The binding site on 5-hydroxyisourate hydrolase poses a problem of mixed chemistry. Leucine, methionine and aromatic side chains lie among histidines, arginines and exposed backbone, so a binder has to cover greasy surface while accounting for the polar groups it takes out of water.

The target sequence: MGLSTHVLDTMHGTPAGGMAVALFHVKKDANAGEQAVLVKRFTLDANGRNPDGLLYGHDELLAGRYRLSFDVRAYFLARGVALPEPAFLDVVHIDFGVAEPRQHYHVPLLVSPWSYSTYRGS

The starting minibinder, 70 residues long: SNNPDLKKMTKAEATTQTRKNYQAVLDRLMEDYRANKHLALISEKEQEEMMQAILEAYFKVIMAAWKKAQ

Co-folded model of the target and the binder:
């Protein structure tokens, strides 16, 4: 099953269509510290999901550390929400580990301008 | 983008709309759960209870924002 995400806008009660998201593979280099290597960027479809389907297929996911970065501020601005400057949330980063890459990892985001939550959905 | 202007609602209207929005989010979260149920760590009842608790916390945040906009 691989890796997936789903973003739901708790302020409006809708999926977060149009939000920009980036996926990184994160590794530690003994000399350079933490390194985040961009894997892909995508814009959520009307259902709040990657329009291309899974971020990794069932044979492509590797054990390791990952980061999903969600452009929450830009999304709410595009929806016409008035936000203070600086906004409380800007880009929301979720760092997570994949210990068992044969399992499916679903990493949803519930988000409003003032709060967010994630959990392992599978 | 067109959303009902929260600050113009009465408390009762804001409560009703926010509960409706949360039901819509809950429904979609339970769709996610069911799509991957064979991999689930917890029961469907436990998942729903957890989601309702999270959404209740968000309800309080939204109502606080409504109050500040008055």

The binder's first helix runs past the target's His6, Leu8 and the loop around Met11, while its second helix faces the stretch from Trp114 to Tyr119. All structures and binding outcomes here come from computation, and none is measured. Each design makes one swap in the parent sequence, meaning the best binder so far, and is compared with it.

## Design 1: R28F

R28F, in the first helix, gives a predicted loss. The binder's Arg28 lies against the target's Leu8 and Pro15, whereas the phenylalanine variant has no reliable modelled pose. A rigid ring may fit this spot less well than a flexible chain.

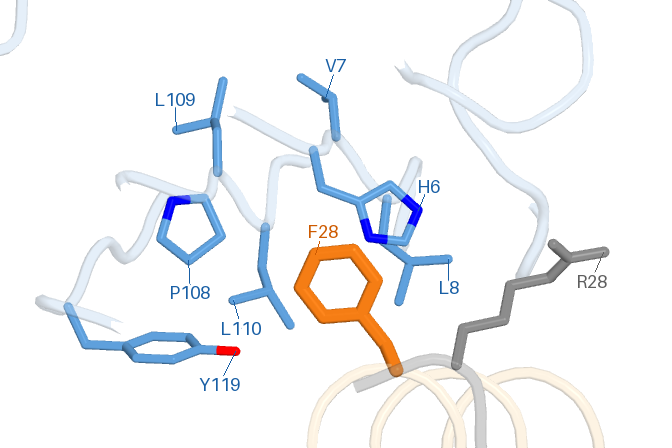
R28F near target His6, Leu8 and Leu110, with the old side chain in gray, the new one in orange and target residues in blue. In every panel, a dashed line is a polar contact in that particular model; a bond that most other predictions lack is treated as absent in the text.

## Design 2: Q47M

Swapping Q47M in the second helix leaves the prediction about level. Methionine rests against the target's Tyr119, which glutamine only grazes, but the binder's Asp32 loses its packing with target His6 and His106, and its Tyr58 loses a hydrogen bond to the backbone of target Leu110. These changes may cancel, and Gln47 stays.

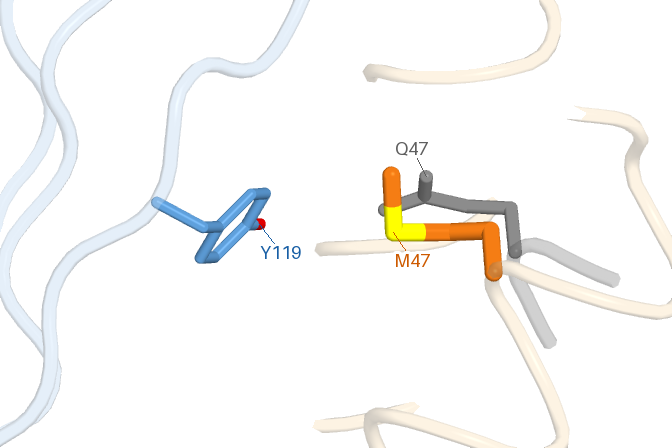
Q47M beside the target's Tyr119.

## Design 3: V25I

V25I, in the first helix, makes no real predicted difference and is not kept. Both side chains cover the target's Leu8, Thr10 and Gly13, so the extra carbon seems to be accommodated without adding much. Nearby, the binder's Asn21 shifts its hydrogen bond from the backbone of target Met11 to that of His12.

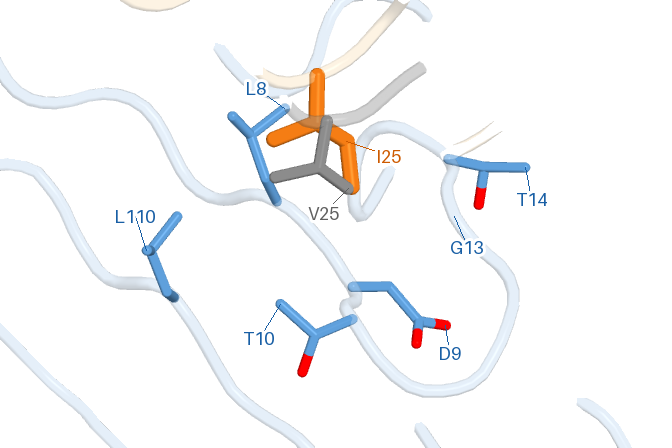
V25I among target Leu8, Thr10 and Gly13.

## Design 4: R28I

R28I brings a large predicted gain, and this design becomes the parent sequence. Isoleucine meets the same target residues as arginine, Leu8 and Pro15. Both are nonpolar, so a compact branched hydrocarbon plausibly suits them better than a long charged chain. Given the loss with phenylalanine, shape seems to matter as well as hydrophobicity. Elsewhere, the binder's Asn36 gains a hydrogen bond to the backbone of target Ser122, while its Asp32 lets go of target His106.

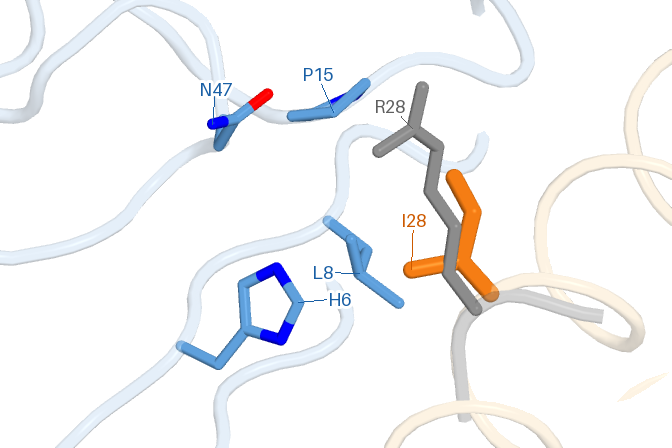
R28I next to the target's Leu8 and Pro15.

## Design 5: A40I

With A40I, in the loop between the helices, the predicted loss is large. Alanine hardly reaches the target's Ser122, while isoleucine presses on both Gly121 and Ser122. However, the binder's Asn36 loses its bond to that serine's backbone, and its Tyr22 and Leu39 lose target contacts too. The added bulk may push the binder out of position.

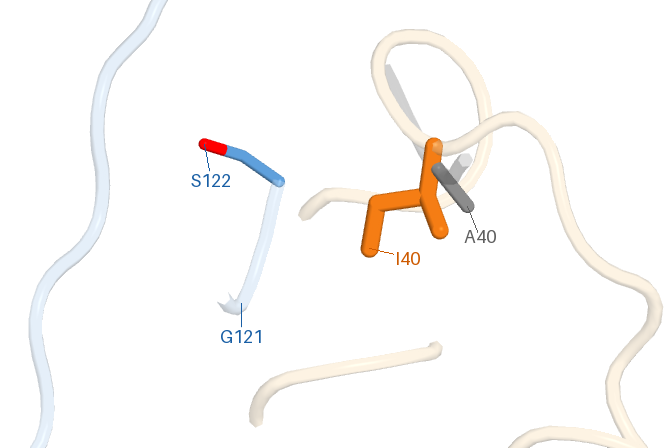
A40I alongside target Gly121 and Ser122.

## Design 6: V25A

A large predicted loss follows from V25A. Valine fills the space over the target's Leu8, Thr10 and Gly13, and with alanine the binder cannot be placed with confidence. A lone methyl group is probably too short to maintain that packing.

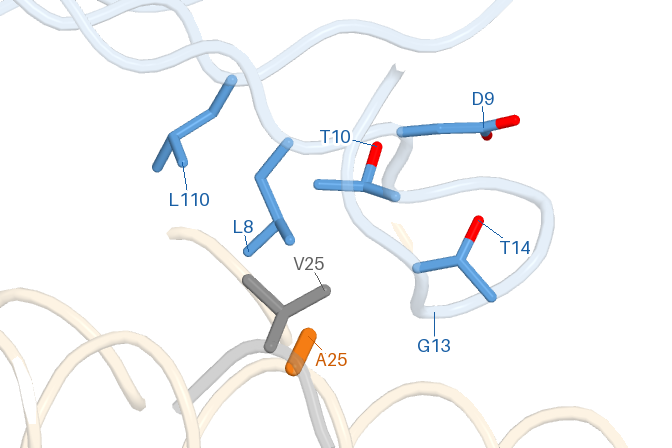
V25A facing target Leu8, Thr10 and Gly13.

## Design 7: V25N

V25N also comes out as a large predicted loss, with no dependable pose. Asparagine is close to valine in size, but it would put an amide where valine touches the target's Leu8. Together with the alanine and isoleucine results, this suggests that position 25 needs both enough volume and a nonpolar surface.

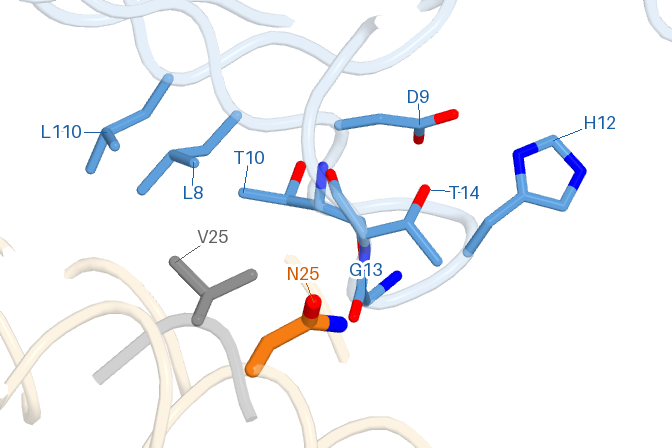
V25N laid onto the parent's pose, near target Leu8, Thr10 and Gly13.

## Design 8: L55Q

In the second helix, L55Q produces a large predicted loss. The binder's Leu55 only brushes the target's Thr10, yet the glutamine variant yields no convincing complex. Target contacts do not explain this. The leucine might help hold the binder's own helices together, a job that a polar side chain would do poorly.

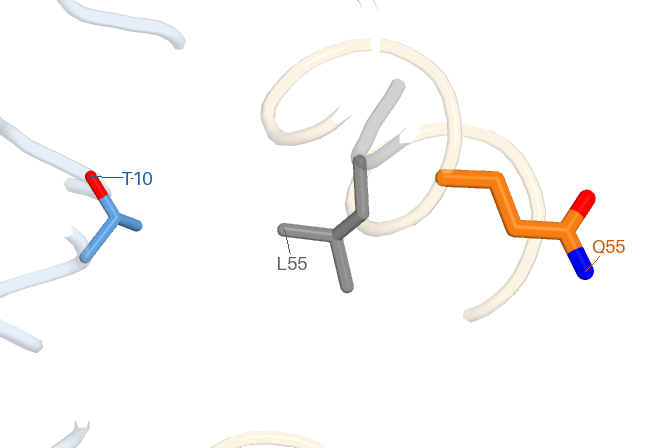
L55Q and the target's Thr10.

## Design 9: P4M

P4M, in the binder's N-terminal loop, is a predicted gain and joins R28I in the parent sequence. Proline has no lasting contact with the target, whereas methionine lies against its Met11 and His12. A long, flexible, nonpolar side chain can adapt to both, which probably extends the interface. The binder also picks up packing from Leu6 to target Trp114, from Met51 to target Leu110 and from Ile62 to target Met11.

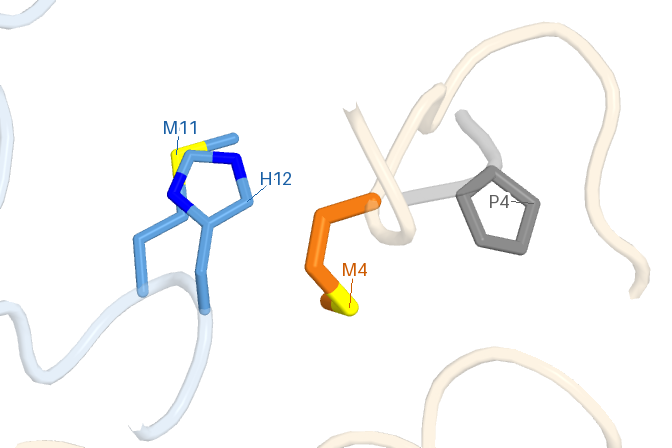
P4M beside target Met11 and His12.

## Design 10: A65Q

The prediction is essentially unchanged by A65Q, near the end of the second helix. Glutamine keeps alanine's contact with the target's Trp114 and adds a hydrogen bond to it, but the binder's Val61 comes off the same residue. That looks like an even trade, and Ala65 remains.

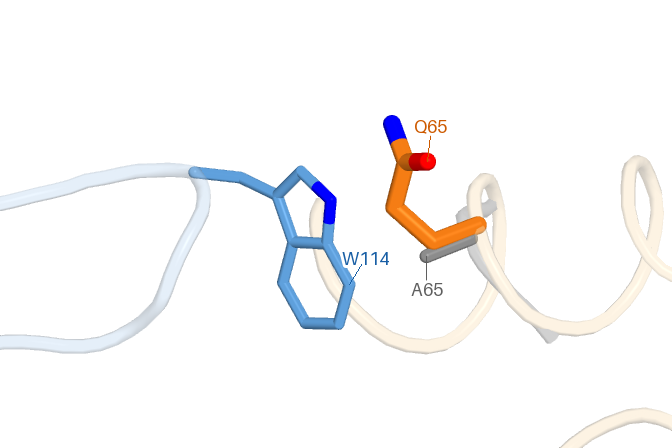
A65Q next to the target's Trp114.

## Design 11: Y33N

Y33N, in the first helix, leads to a predicted loss. Neither residue does much directly: tyrosine skims the target's Ser122 and asparagine its Tyr119. The cost may be indirect, since the binder's Asn36, Leu41 and Met51 lose contacts with target Ser122, Arg120 and Leu110, respectively, although its Asp32 and Leu39 gain others.

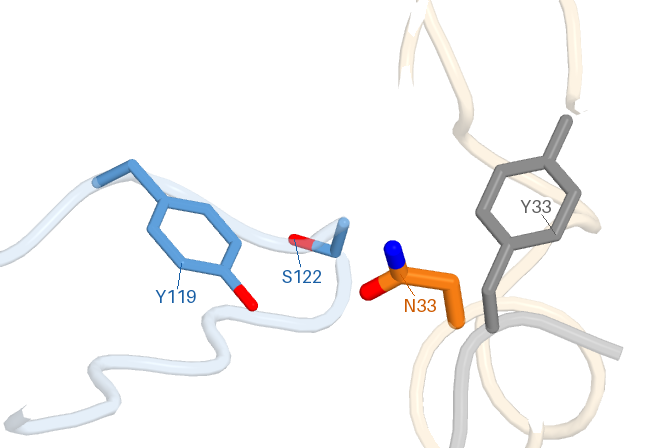
Y33N with target Tyr119 and Ser122.

## Design 12: N21H

For N21H, in the first helix, the result is a predicted loss. The binder's Asn21 donates a hydrogen bond to the backbone of target Met11 and sits against His12 and Gly13. Histidine keeps all of this and also bonds to the His12 backbone, so the contacts alone do not account for the loss. Its ring may be a tight fit so close to the target's main chain.

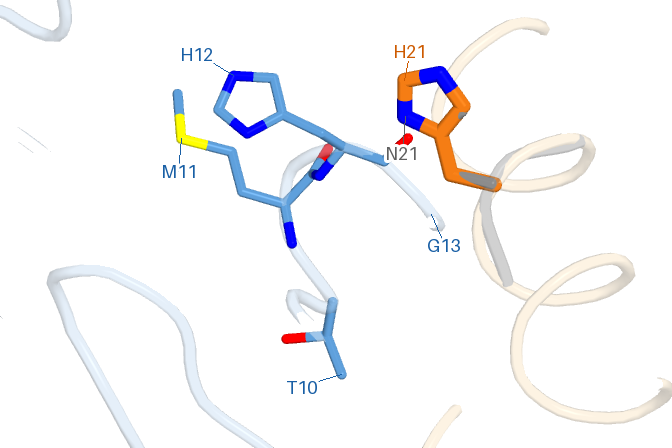
N21H at the target loop containing Met11, His12 and Gly13.

## Design 13: N2H

N2H, in the N-terminal loop, is predicted to be neutral and is left out. Asparagine makes only glancing contact with the target's His12, and histidine does the same with His12 and Arg79. The position seems too peripheral for this swap to matter.

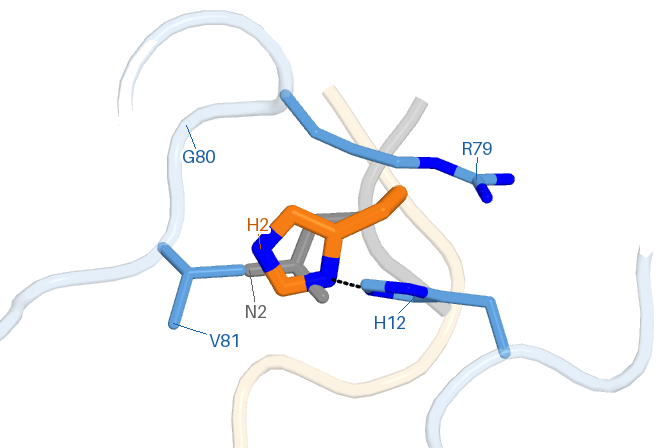
N2H near target His12 and Arg79.

## Design 14: N21F

The N21F swap causes a large predicted loss and leaves no trustworthy pose. Phenylalanine's side chain cannot replace asparagine's hydrogen bond to the backbone of target Met11, and its ring probably crowds the neighbouring His12 and Gly13.

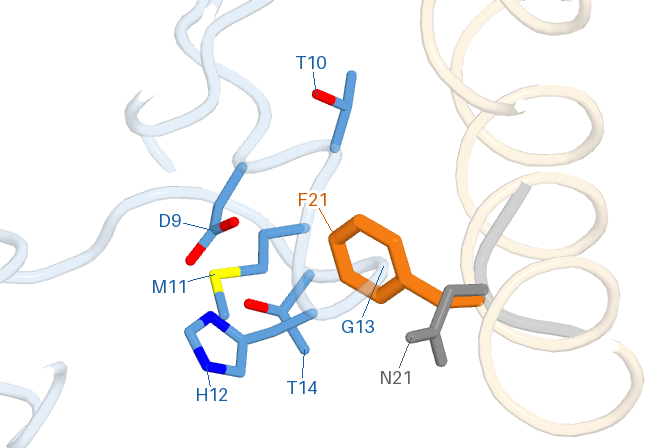
N21F superimposed on the parent's pose, with target Met11, His12 and Gly13.

## Design 15: Y33T

Y33T registers as a predicted loss. Threonine, like tyrosine, scarcely meets the target's Ser122, and the contacts offer no explanation. Since two smaller polar residues both fall short here, the aromatic ring may be supporting the binder's own structure.

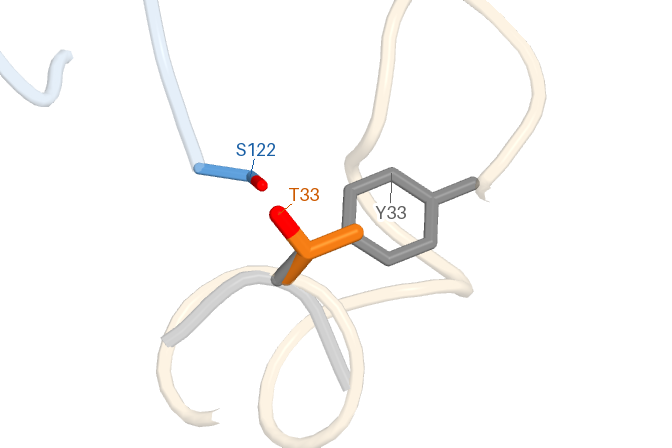
Y33T and the target's Ser122.

## Design 16: N21Y

N21Y gives a large predicted loss, and the binder's placement becomes uncertain. Tyrosine can form hydrogen bonds, but its hydroxyl is probably too far out to stand in for asparagine at the backbone of target Met11. All three rings tried at this position lose, the two larger ones heavily, which points to limited room.

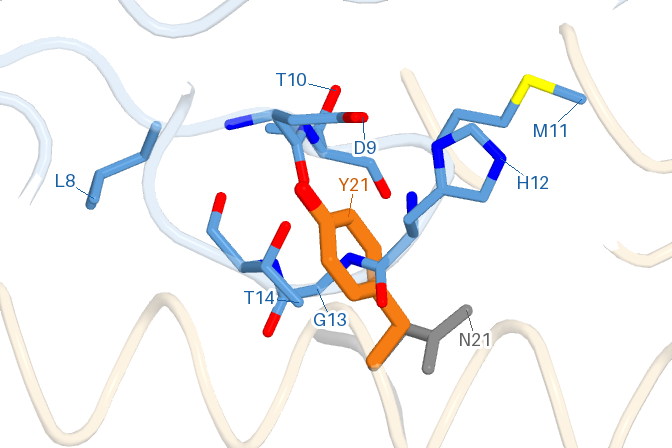
N21Y overlaid on the parent's pose, beside target Met11, His12 and Gly13.

## Design 17: D32L

Making the D32L swap in the first helix incurs a large predicted loss. The binder's Asp32 forms a salt bridge with the target's Arg49 and a hydrogen bond with its His6. Leucine can make neither, and no credible pose emerges. It would probably cover those polar groups without giving them a partner.

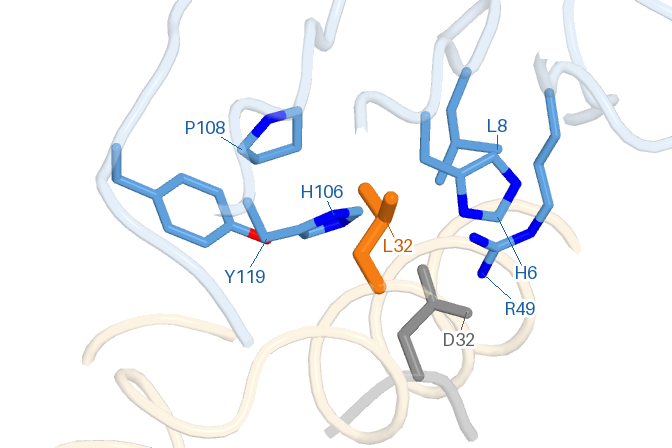
D32L laid onto the parent's pose, near target His6, Arg49 and His106.

## Design 18: L29R

L29R, in the first helix, yields a predicted gain and is carried into the parent sequence. Leucine sits on the target's Leu8 and Leu110. Arginine gives up Leu110 but keeps Leu8, and it hydrogen bonds to the target's His6 side chain and to the backbone of His6 and Leu109. Its hydrocarbon stem apparently does part of leucine's job while its tip reaches polar groups that leucine cannot satisfy. The binder's Gln47 also gains a hydrogen bond to target Tyr119, though its Asn36 loses the one to target Ser122.

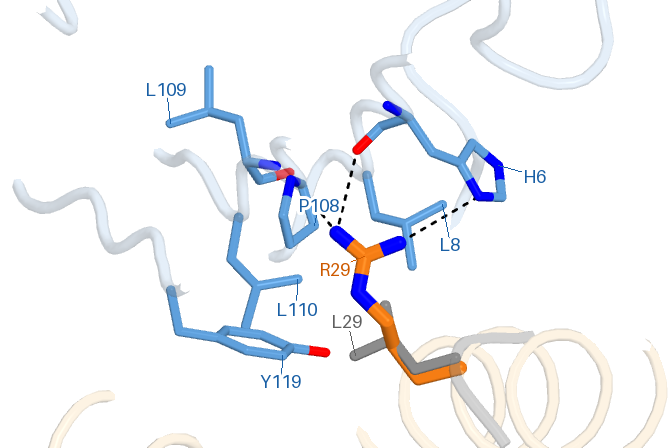
L29R among target His6, Leu8, Leu109 and Leu110.

## Design 19: A40L

A40L, in the connecting loop, ends in a predicted loss, so Ala40 stays. Alanine grazes the target's Ser122, and leucine does little more at Gly121 and Ser122. The binder's Tyr33 and Leu41 gain hydrogen bonds, but its Arg29 and Asp32 lose theirs to the side chain of target His6, and Arg29 also loses the backbone of target Leu109. As with isoleucine, bulk here seems to disturb more useful contacts elsewhere.

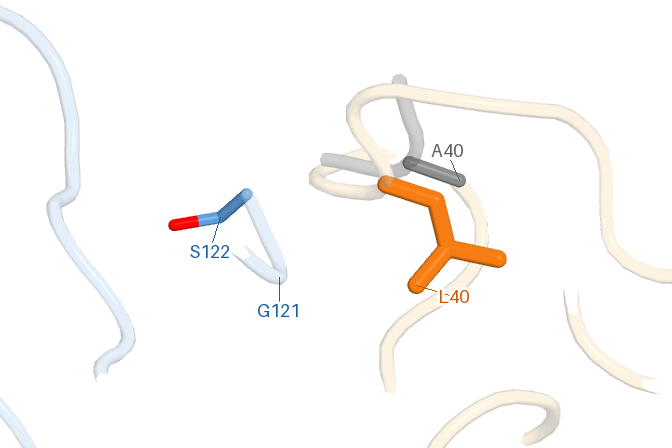
A40L alongside target Gly121 and Ser122.

## What this target wants from a binder

The best design overall is design 18, which combines P4M, R28I and L29R for a large predicted gain over the start and has a confidently modelled interface.

Its sequence: SNNMDLKKMTKAEATTQTRKNYQAVLDIRMEDYRANKHLALISEKEQEEMMQAILEAYFKVIMAAWKKAQ

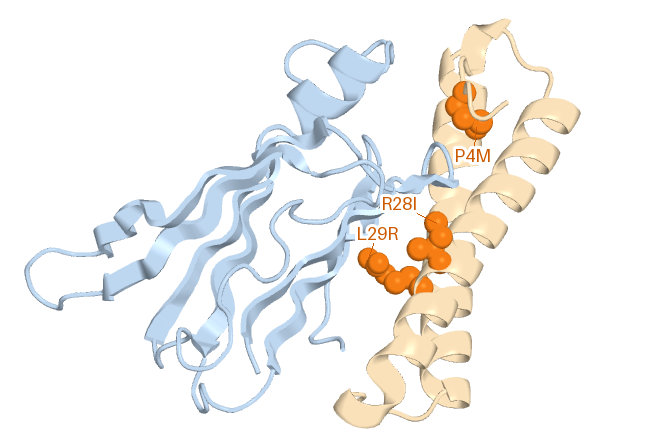
The whole final complex, with the target in pale blue, the binder in pale orange and the side chains that differ from the start as orange spheres.

The predictions favor a first helix that matches the site's chemistry position by position. Branched nonpolar residues suit the patch around target Leu8: valine or isoleucine at binder position 25, and isoleucine at 28. Polar partners flank them, with a small amide at 21 for the backbone of target Met11, arginine at 29 for target His6 and the nearby strand backbone, and aspartate at 32 for target His6 and Arg49.

Methionine at binder position 4 extends the modelled interface over target Met11 and His12. On the second helix, the binder's Tyr58 bonds to target Tyr116 and Ser117, its Met50 and Met51 cover target Tyr119 and Leu110, and its Val61, Ile62 and Ala65 gather around target Trp114. Of these helix positions only 65 is varied, so the roles of the others rest on the modelled structure alone.

The predictions disfavor rings at binder positions 21 and 28, a tiny or polar residue at 25, a hydrocarbon in place of Asp32, and extra bulk at 40. They also favor keeping the binder's Tyr33 and Leu55, even though both have little direct contact with the target.